Mutations in a nanobody designed against a BrnT family toxin

The target was a BrnT family toxin from Oxalobacteraceae, possibly a single domain of the protein.

Target sequence: MQITFDPEKDKLNRRKHGVSLSRAMDFEWEHAVTWLDQRFEYGESRVCALGMIGVRLHFMAFVEKRGVLRIISLRKANVNEERRYAETT

Starting nanobody, numbered sequentially along the chain: QVQLQESGGGLVQAGGSLRLSCAASGQTFSLNRMGWFRQAPGKEREFVALIITYVGKAYYADSVQGRFTISRDNAETTVYLQMNSLKPEDTAVYYCAATTGGWPRDESRVTYWGQGTQVTVSS

Here is the predicted structure of the unmutated complex.
């Protein structure tokens, strides 16, 4: 599995959320919850995930193609997402 | 609801290879993980392998690491288990498993089971 991201989006993500997109390399996939973003986006399907980075639950949005993940956003999970994760796991 | 159907089981000599398939049908977009468990006669059903839907990251039981490979098709409706360097102790009924939630390798969290396919490895 290979991870990529746009450096300009990384700057924006750090400004908005205080998290570098590079932290996606530390995302714990074994216990992660994933789902498709059902909104219309012609040309690509967006995947969402909730999973741990260290001791904190994070939300990640990305596009997957041929084992390469292009990270769109990464942030600490909110209360509703923590509830969803607990109910699913 | 999701239905799982395994295929590809059979008899093979030790050192040989076999490829299992699991086709999922129905509301497959809700699946988070797919994988394989196995149950040998007189033993508890045990985890073999899983793959995380939409990501393709795979995890294996220690006993099969390096010998078995789990994979998926692009539509994520069929999962495969390539079994190489088979040993008599790999003899078991192999079950396809799927979950709508996270899966910590614990069968109690499995949402859907296949009916199983027999794999027999002779010495």
């Amino acid at each position: 599995m290979q991870i990529t991201f746009d450096p300009e989006k990384d700057k924006l993500n750090r400004r908005k959320h205080g998290v570098s997109l590079s932290r996606a390399m530390d995302f714990e996939w074994e216990h992660a919850v994933t789902w498709l973003d059902q909104r219309f986006e012609y040309g690509e399907s967006r995947v969402c995930a909730l999973g741990m980075i260290g001791v904190r639950l994070h939300f990640m949005a990305f596009v997957e193609k041929r084992g390469v993940l292009r990270i769109i956003s990464l942030r600490k999970a909110n209360v509703n997402e923590e509830r969803r994760y607990a109910e699913t796991t | 609801q999701v239905q799982l159907q395994e295929s590809g089981g059979g008899l093979v000599q030790a050192g040989g290879s076999l490829r299992l398939s699991c086709a999922a049908s129905g509301q497959t977009f809700s699946l988070n993980r797919m994988g394989w468990f196995r149950q040998a006669p007189g033993k508890e059903r045990e985890f073999v392998a899983l793959i995380i839907t939409y990501v393709g990251k795979a995890y294996y039981a220690d006993s099969v690491q390096g010998r078995f490979t789990i994979s998926r098709d692009n539509a994520e409706t069929t999962v495969y288990l390539q079994m190489n360097s088979l040993k008599p102790e790999d003899t078991a009924v192999y079950y396809c498993a799927a979950t709508t939630g996270g899966w910590p390798r614990d069968e109690s969290r499995v949402t859907y089971w296949g009916q199983g396919t027999q794999v027999t490895v002779s010495s």

All structures and binding effects described here were inferred by computation, not observed in experiments.

The first variant changed G to Y at position 101 in CDR3, where the glycine only grazed target T88. The mutation was predicted to be harmless but no help, and the starting design remained the running best. The tyrosine rested against T88, a contact that apparently added little.

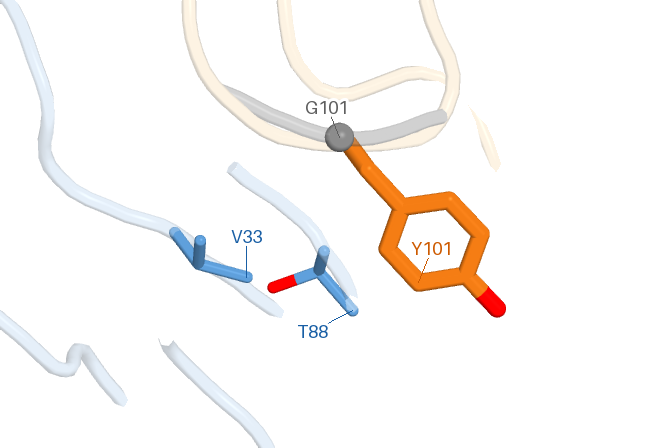
G to Y at position 101 near target V33 and T88, with the old side chain gray, the new one orange and target residues blue. Only one of the repeated predictions is pictured each time, with dashes for its possible hydrogen bonds; the text counts only contacts that most of the models share.

The second variant combined I to S at position 52, Y to M at 54, W to H at 103 and R to Y at 109. In CDR2, I52 had lain against target W29, and Y54 against target W35, L36 and V47. In CDR3, W103 had brushed target E30, and R109 had hydrogen-bonded to the backbone of target T89. The set was far inferior by the score and was discarded. No reliable binding pose emerged. Lost hydrophobic packing may have contributed, but no single mutation could be blamed.

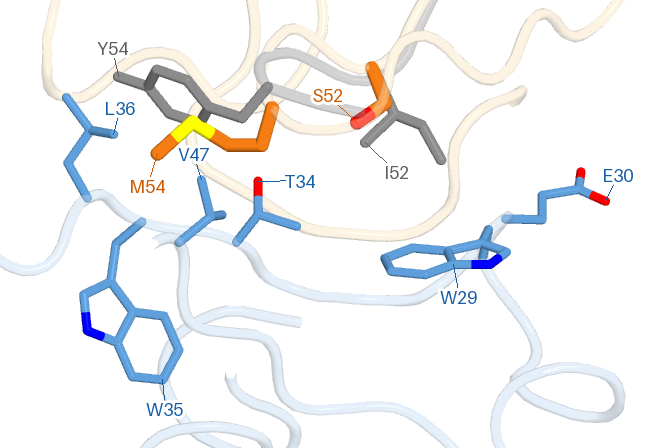
Y to M at position 54 and I to S at 52, overlaid on the earlier pose, near target W29, W35, L36 and V47.

Another variant changed V to F at position 55, T to H at 100, G to S at 102 and P to L at 104. V55 had nestled against target M1, W29 and F62. T100 and G102 had lightly touched target T88, G102 also reaching target A32 and T89, while P104 had no stable partner. The combination was computed to be unfavorable and was dropped. Its placement was uncertain, so crowding by the larger side chains was only a possible explanation.

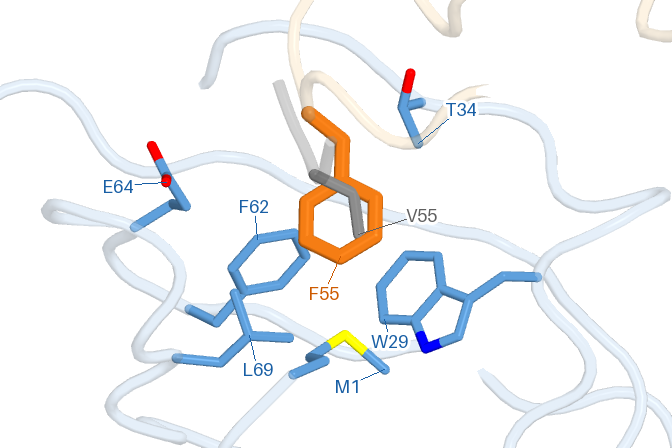
V to F at position 55 near target M1, W29, F62 and L69.

Next came Y to L at position 54, Y to H at 59, P to Y at 104 and R to K at 105. Y54 had covered the target patch around W35, and Y59 had touched target W29 and E30, hydrogen-bonding to the latter's backbone. P104 had no lasting contact, and R105 had formed a salt bridge with target E30. These mutations were predicted to be very harmful and were not kept. The model could not place the binder with confidence, perhaps because several contacts were disturbed at once.

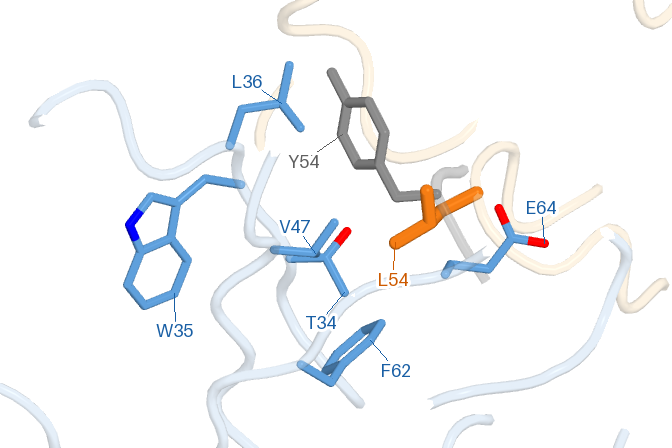
Y to L at position 54 near target W35, L36 and V47.

The fifth variant carried N to S at position 32, R to Q at 33, K to L at 57 and W to Y at 103. In CDR1, N32 had hydrogen-bonded to target T34, and R33 to the backbone of target W29, E30 and A32. K57 had lain across target M1 and W29, and W103 had skimmed target E30. The variant was superior by the score and became the running best.

S32 hydrogen-bonded to target A32 and T34 and packed against target V33, while Q33 kept the backbone bonds to target E30 and A32. L57 retained the lysine's partners, and Y103 met target H31. Elsewhere, binder F29 reached target Q38 and V55 reached target L69, although binder T53 and Y59 each lost a hydrogen bond. A small serine may have fitted the target strand more closely, and an uncharged leucine may have suited its nonpolar neighbors, but the gain belonged to the set.

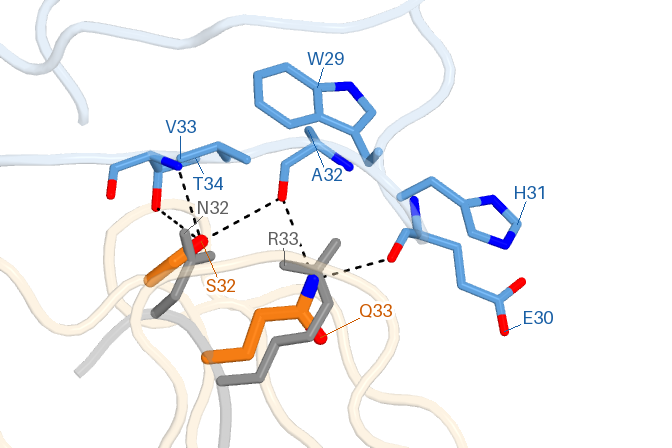
N to S at position 32 and R to Q at 33 beside target W29, E30, A32, V33 and T34.

The serine bonded to target A32 and T34 was then replaced, S to V at position 32. This was computed to be unfavorable, and serine stayed. Valine merely packed against T34, and binder F29, Q33 and F54's predecessor Y54 each lost a contact. Lacking a hydroxyl, the branched side chain probably could not sustain the hydrogen-bond network along this strand.

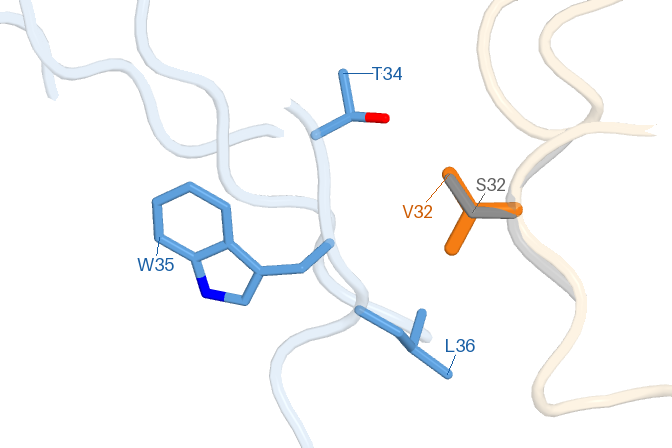
S to V at position 32, with the old binder overlaid on the new pose, near target T34, W35 and L36.

The following variant changed F to M at position 29 in CDR1. The phenylalanine had leaned on target Q38 and shared a backbone hydrogen bond with target L36. The variant was comparable by the score, so F29 was retained. Methionine packed against L36 instead, possibly trading one modest interaction for another.

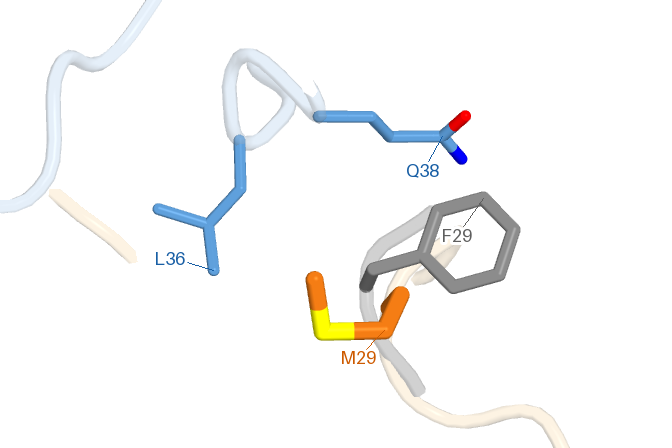
F to M at position 29 near target L36 and Q38.

L to I at position 57 altered the residue covering target M1 and W29. It was predicted to be harmless, and the running best stood. Isoleucine kept both partners, and binder G102 gained a backbone bond to target T88. Either aliphatic shape seemed adequate for this nonpolar surface.

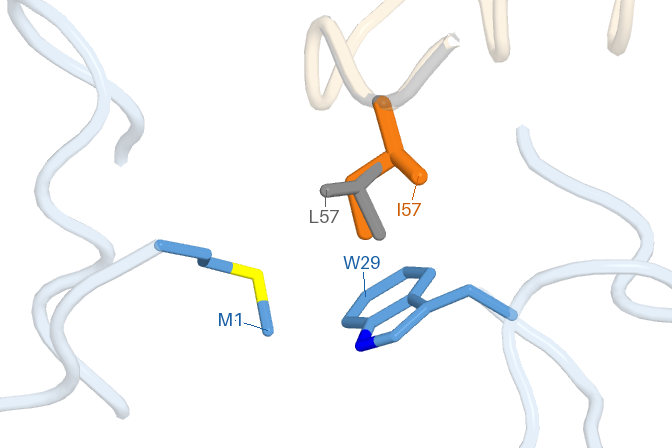
L to I at position 57 beside target M1 and W29.

G to N at position 102 added a side chain where glycine had lightly touched target E30 through V33, T88 and T89. The result was computed to be neutral and was not carried forward. Asparagine hydrogen-bonded to the backbone of target H31 and packed against H31 and T89, while binder I52 lost touch with target W29. These changes may have canceled out.

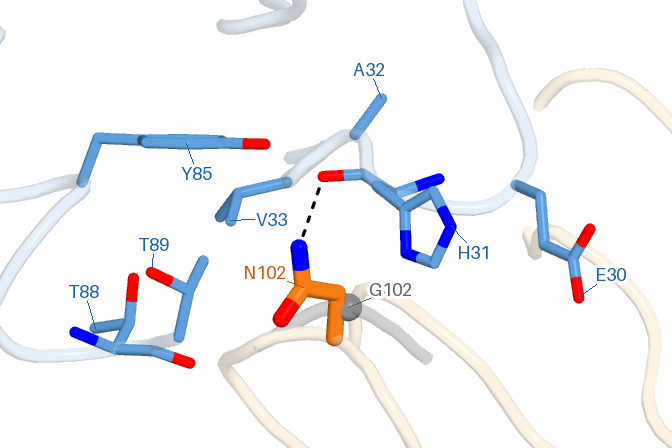
G to N at position 102 near target H31, A32, T88 and T89.

The tenth variant changed Y to R at position 54, where the ring had contacted target T34, W35, L36 and V47. It was about equal by the score and was set aside. Arginine still touched L36 and V47, presumably through its aliphatic stem. Binder F29 gained packing with target L36, but binder E76 came near the like-charged target E64.

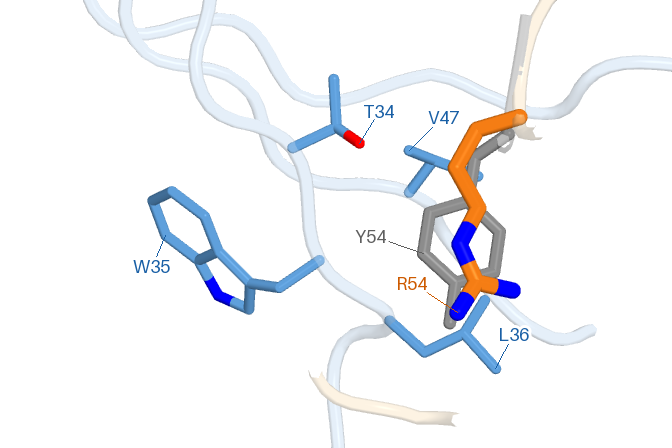
Y to R at position 54 near target T34, W35, L36 and V47.

Y to F at position 54 removed only the hydroxyl from that same ring. The mutation was predicted to be helpful and entered the running best. Phenylalanine touched the same target residues, so the contacts did not explain the gain. A fully nonpolar ring may have suited this largely hydrophobic patch, although the arginine variant showed that it was not essential.

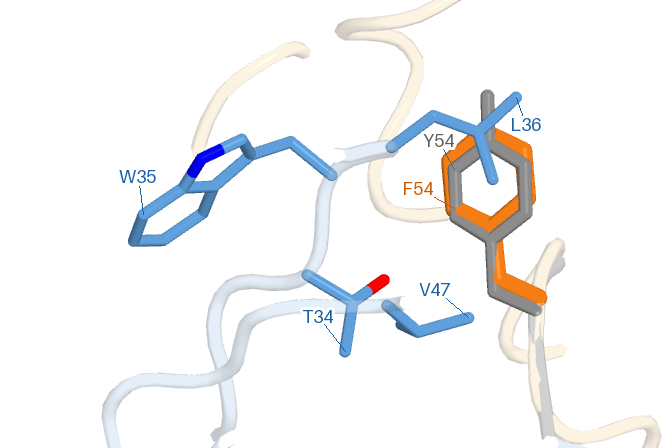
Y to F at position 54 against target T34, W35, L36 and V47.

D to R at position 106 reversed the charge of a CDR3 residue with no consistent target contact. It was computed to be neutral, and aspartate was kept. Arginine found no partner either, which probably explained the indifference.

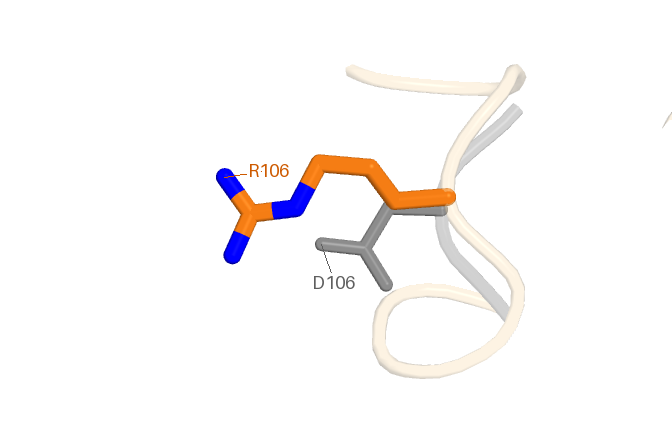
D to R at position 106, with no target residue close enough to be drawn.

Y to G at position 103 removed a ring that had rested on target E30 and H31. This variant proved superior by the score and became the running best. The glycine backbone hydrogen-bonded to the backbone of E30. Its small size and flexibility probably let CDR3 settle against this target loop, which may have been worth more than the aromatic packing.

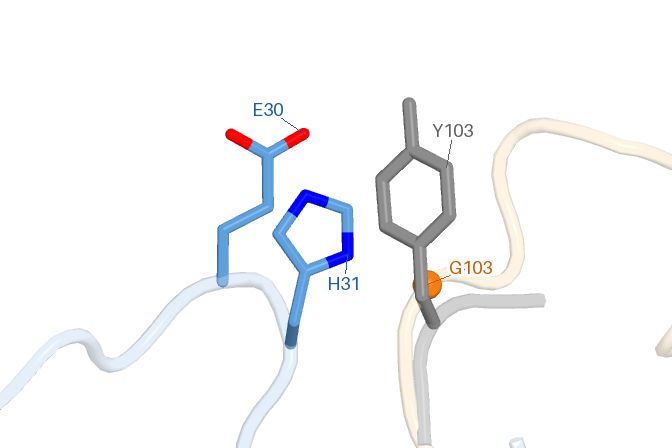
Y to G at position 103 beside target E30 and H31.

G to Y at position 101 was then applied to this design, in which the glycine made slight contact with target A32, V33 and T88. It was predicted to be very harmful and was rejected. Tyrosine packed against V33 and T88, and binder R105 gained packing with target E30. However, binder F29 lost its contacts with target L36 and Q38, and S32 lost a hydrogen bond to target T34. The ring tolerated in the starting design may now have displaced a more closely fitted CDR1.

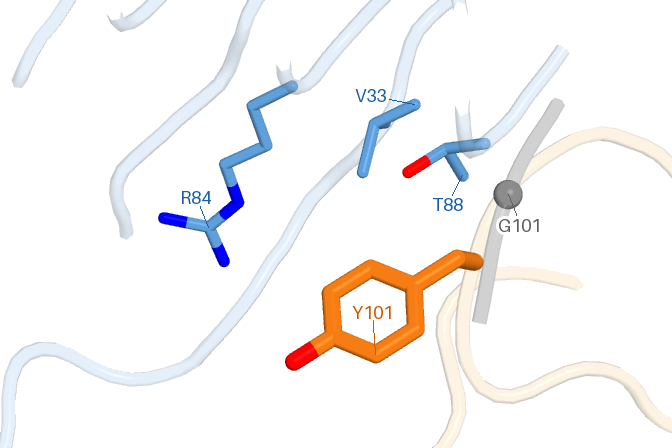
G to Y at position 101 near target V33, R84 and T88.

R to G at position 105 replaced the residue that formed a salt bridge with target E30. The change was computed to be strongly unfavorable, and arginine stayed. Glycine made no lasting contact. Loss of the charge pair was the likely cause, although a looser loop could also have contributed.

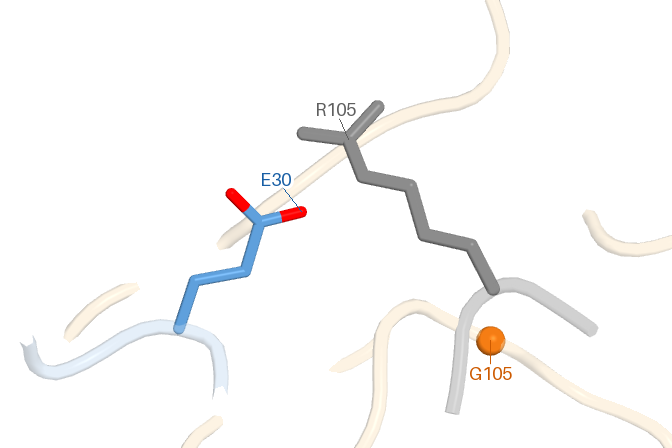
R to G at position 105 near target E30.

A further variant joined S to R at position 32, Y to F at 59, G to A at 101 and G to D at 102. S32 had bonded to target A32 and T34, and Y59 had packed against target E30. G101 had grazed target A32, V33 and T88, and G102 had shared a backbone bond with T88. The variant was far inferior by the score and was discarded. It had no dependable pose. Bulk and charge at close-fitting positions were plausible causes, but the effects could not be separated.

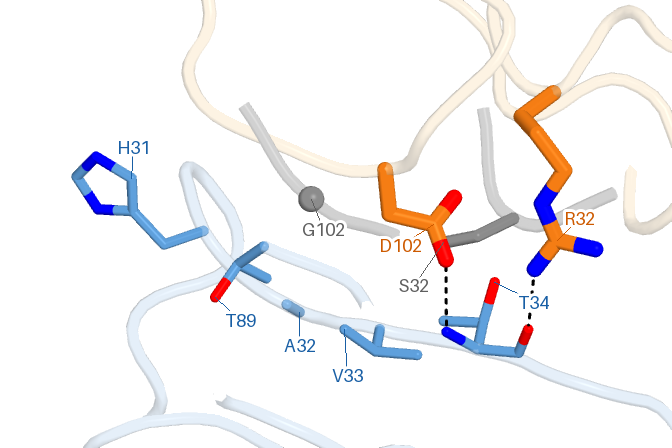
G to D at position 102 and S to R at 32 near target H31, A32, V33, T34 and T89.

R to N at position 109 shortened a side chain that had lain against target T89. The mutation was predicted to be very harmful and was not adopted. Asparagine had no steady target contact, presumably for lack of reach, although that loss alone seemed small for so large an effect.

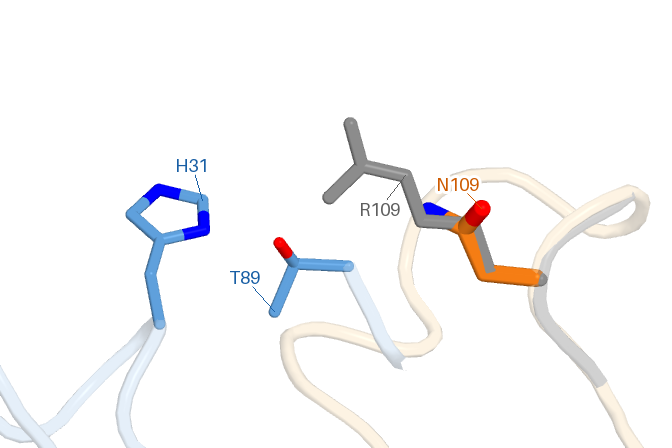
R to N at position 109 near target H31 and T89.

The best design overall carried S32, Q33, F54, L57 and G103 in place of the starting residues. It was far superior to the start by the score, and its interface was predicted with confidence.

Final sequence: QVQLQESGGGLVQAGGSLRLSCAASGQTFSLSQMGWFRQAPGKEREFVALIITFVGLAYYADSVQGRFTISRDNAETTVYLQMNSLKPEDTAVYYCAATTGGGPRDESRVTYWGQGTQVTVSS

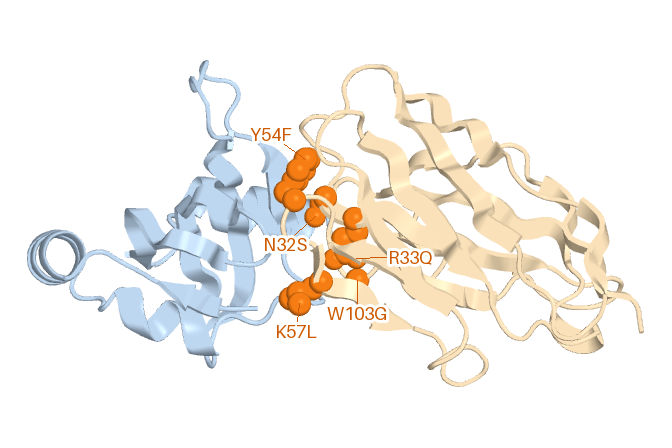
The final complex, with the target pale blue, the binder pale orange and side chains differing from the start as orange spheres.

The predictions favored a binder that hydrogen-bonded along target E30 to L36 and covered the neighboring hydrophobic surfaces. Binder position 32 was best served by a small polar residue, serine, against target A32 and T34, with Q33 bonding to the backbone of target E30. Phenylalanine was preferred at 54 over target W35, L36 and V47, while aliphatic residues at 55 and 57 covered target M1, W29, F62 and L69.

In CDR3, the predictions favored glycine at 101 and 103, arginine at 105 opposite target E30, and the long arginine at 109 beside target T89. Framework R72 paired with target E64 but was never varied. Binder positions 29, 102 and 106 tolerated the single mutations tried. The changes to avoid were valine at 32, a bulky ring at 101 in the refined interface, and short replacements for either CDR3 arginine.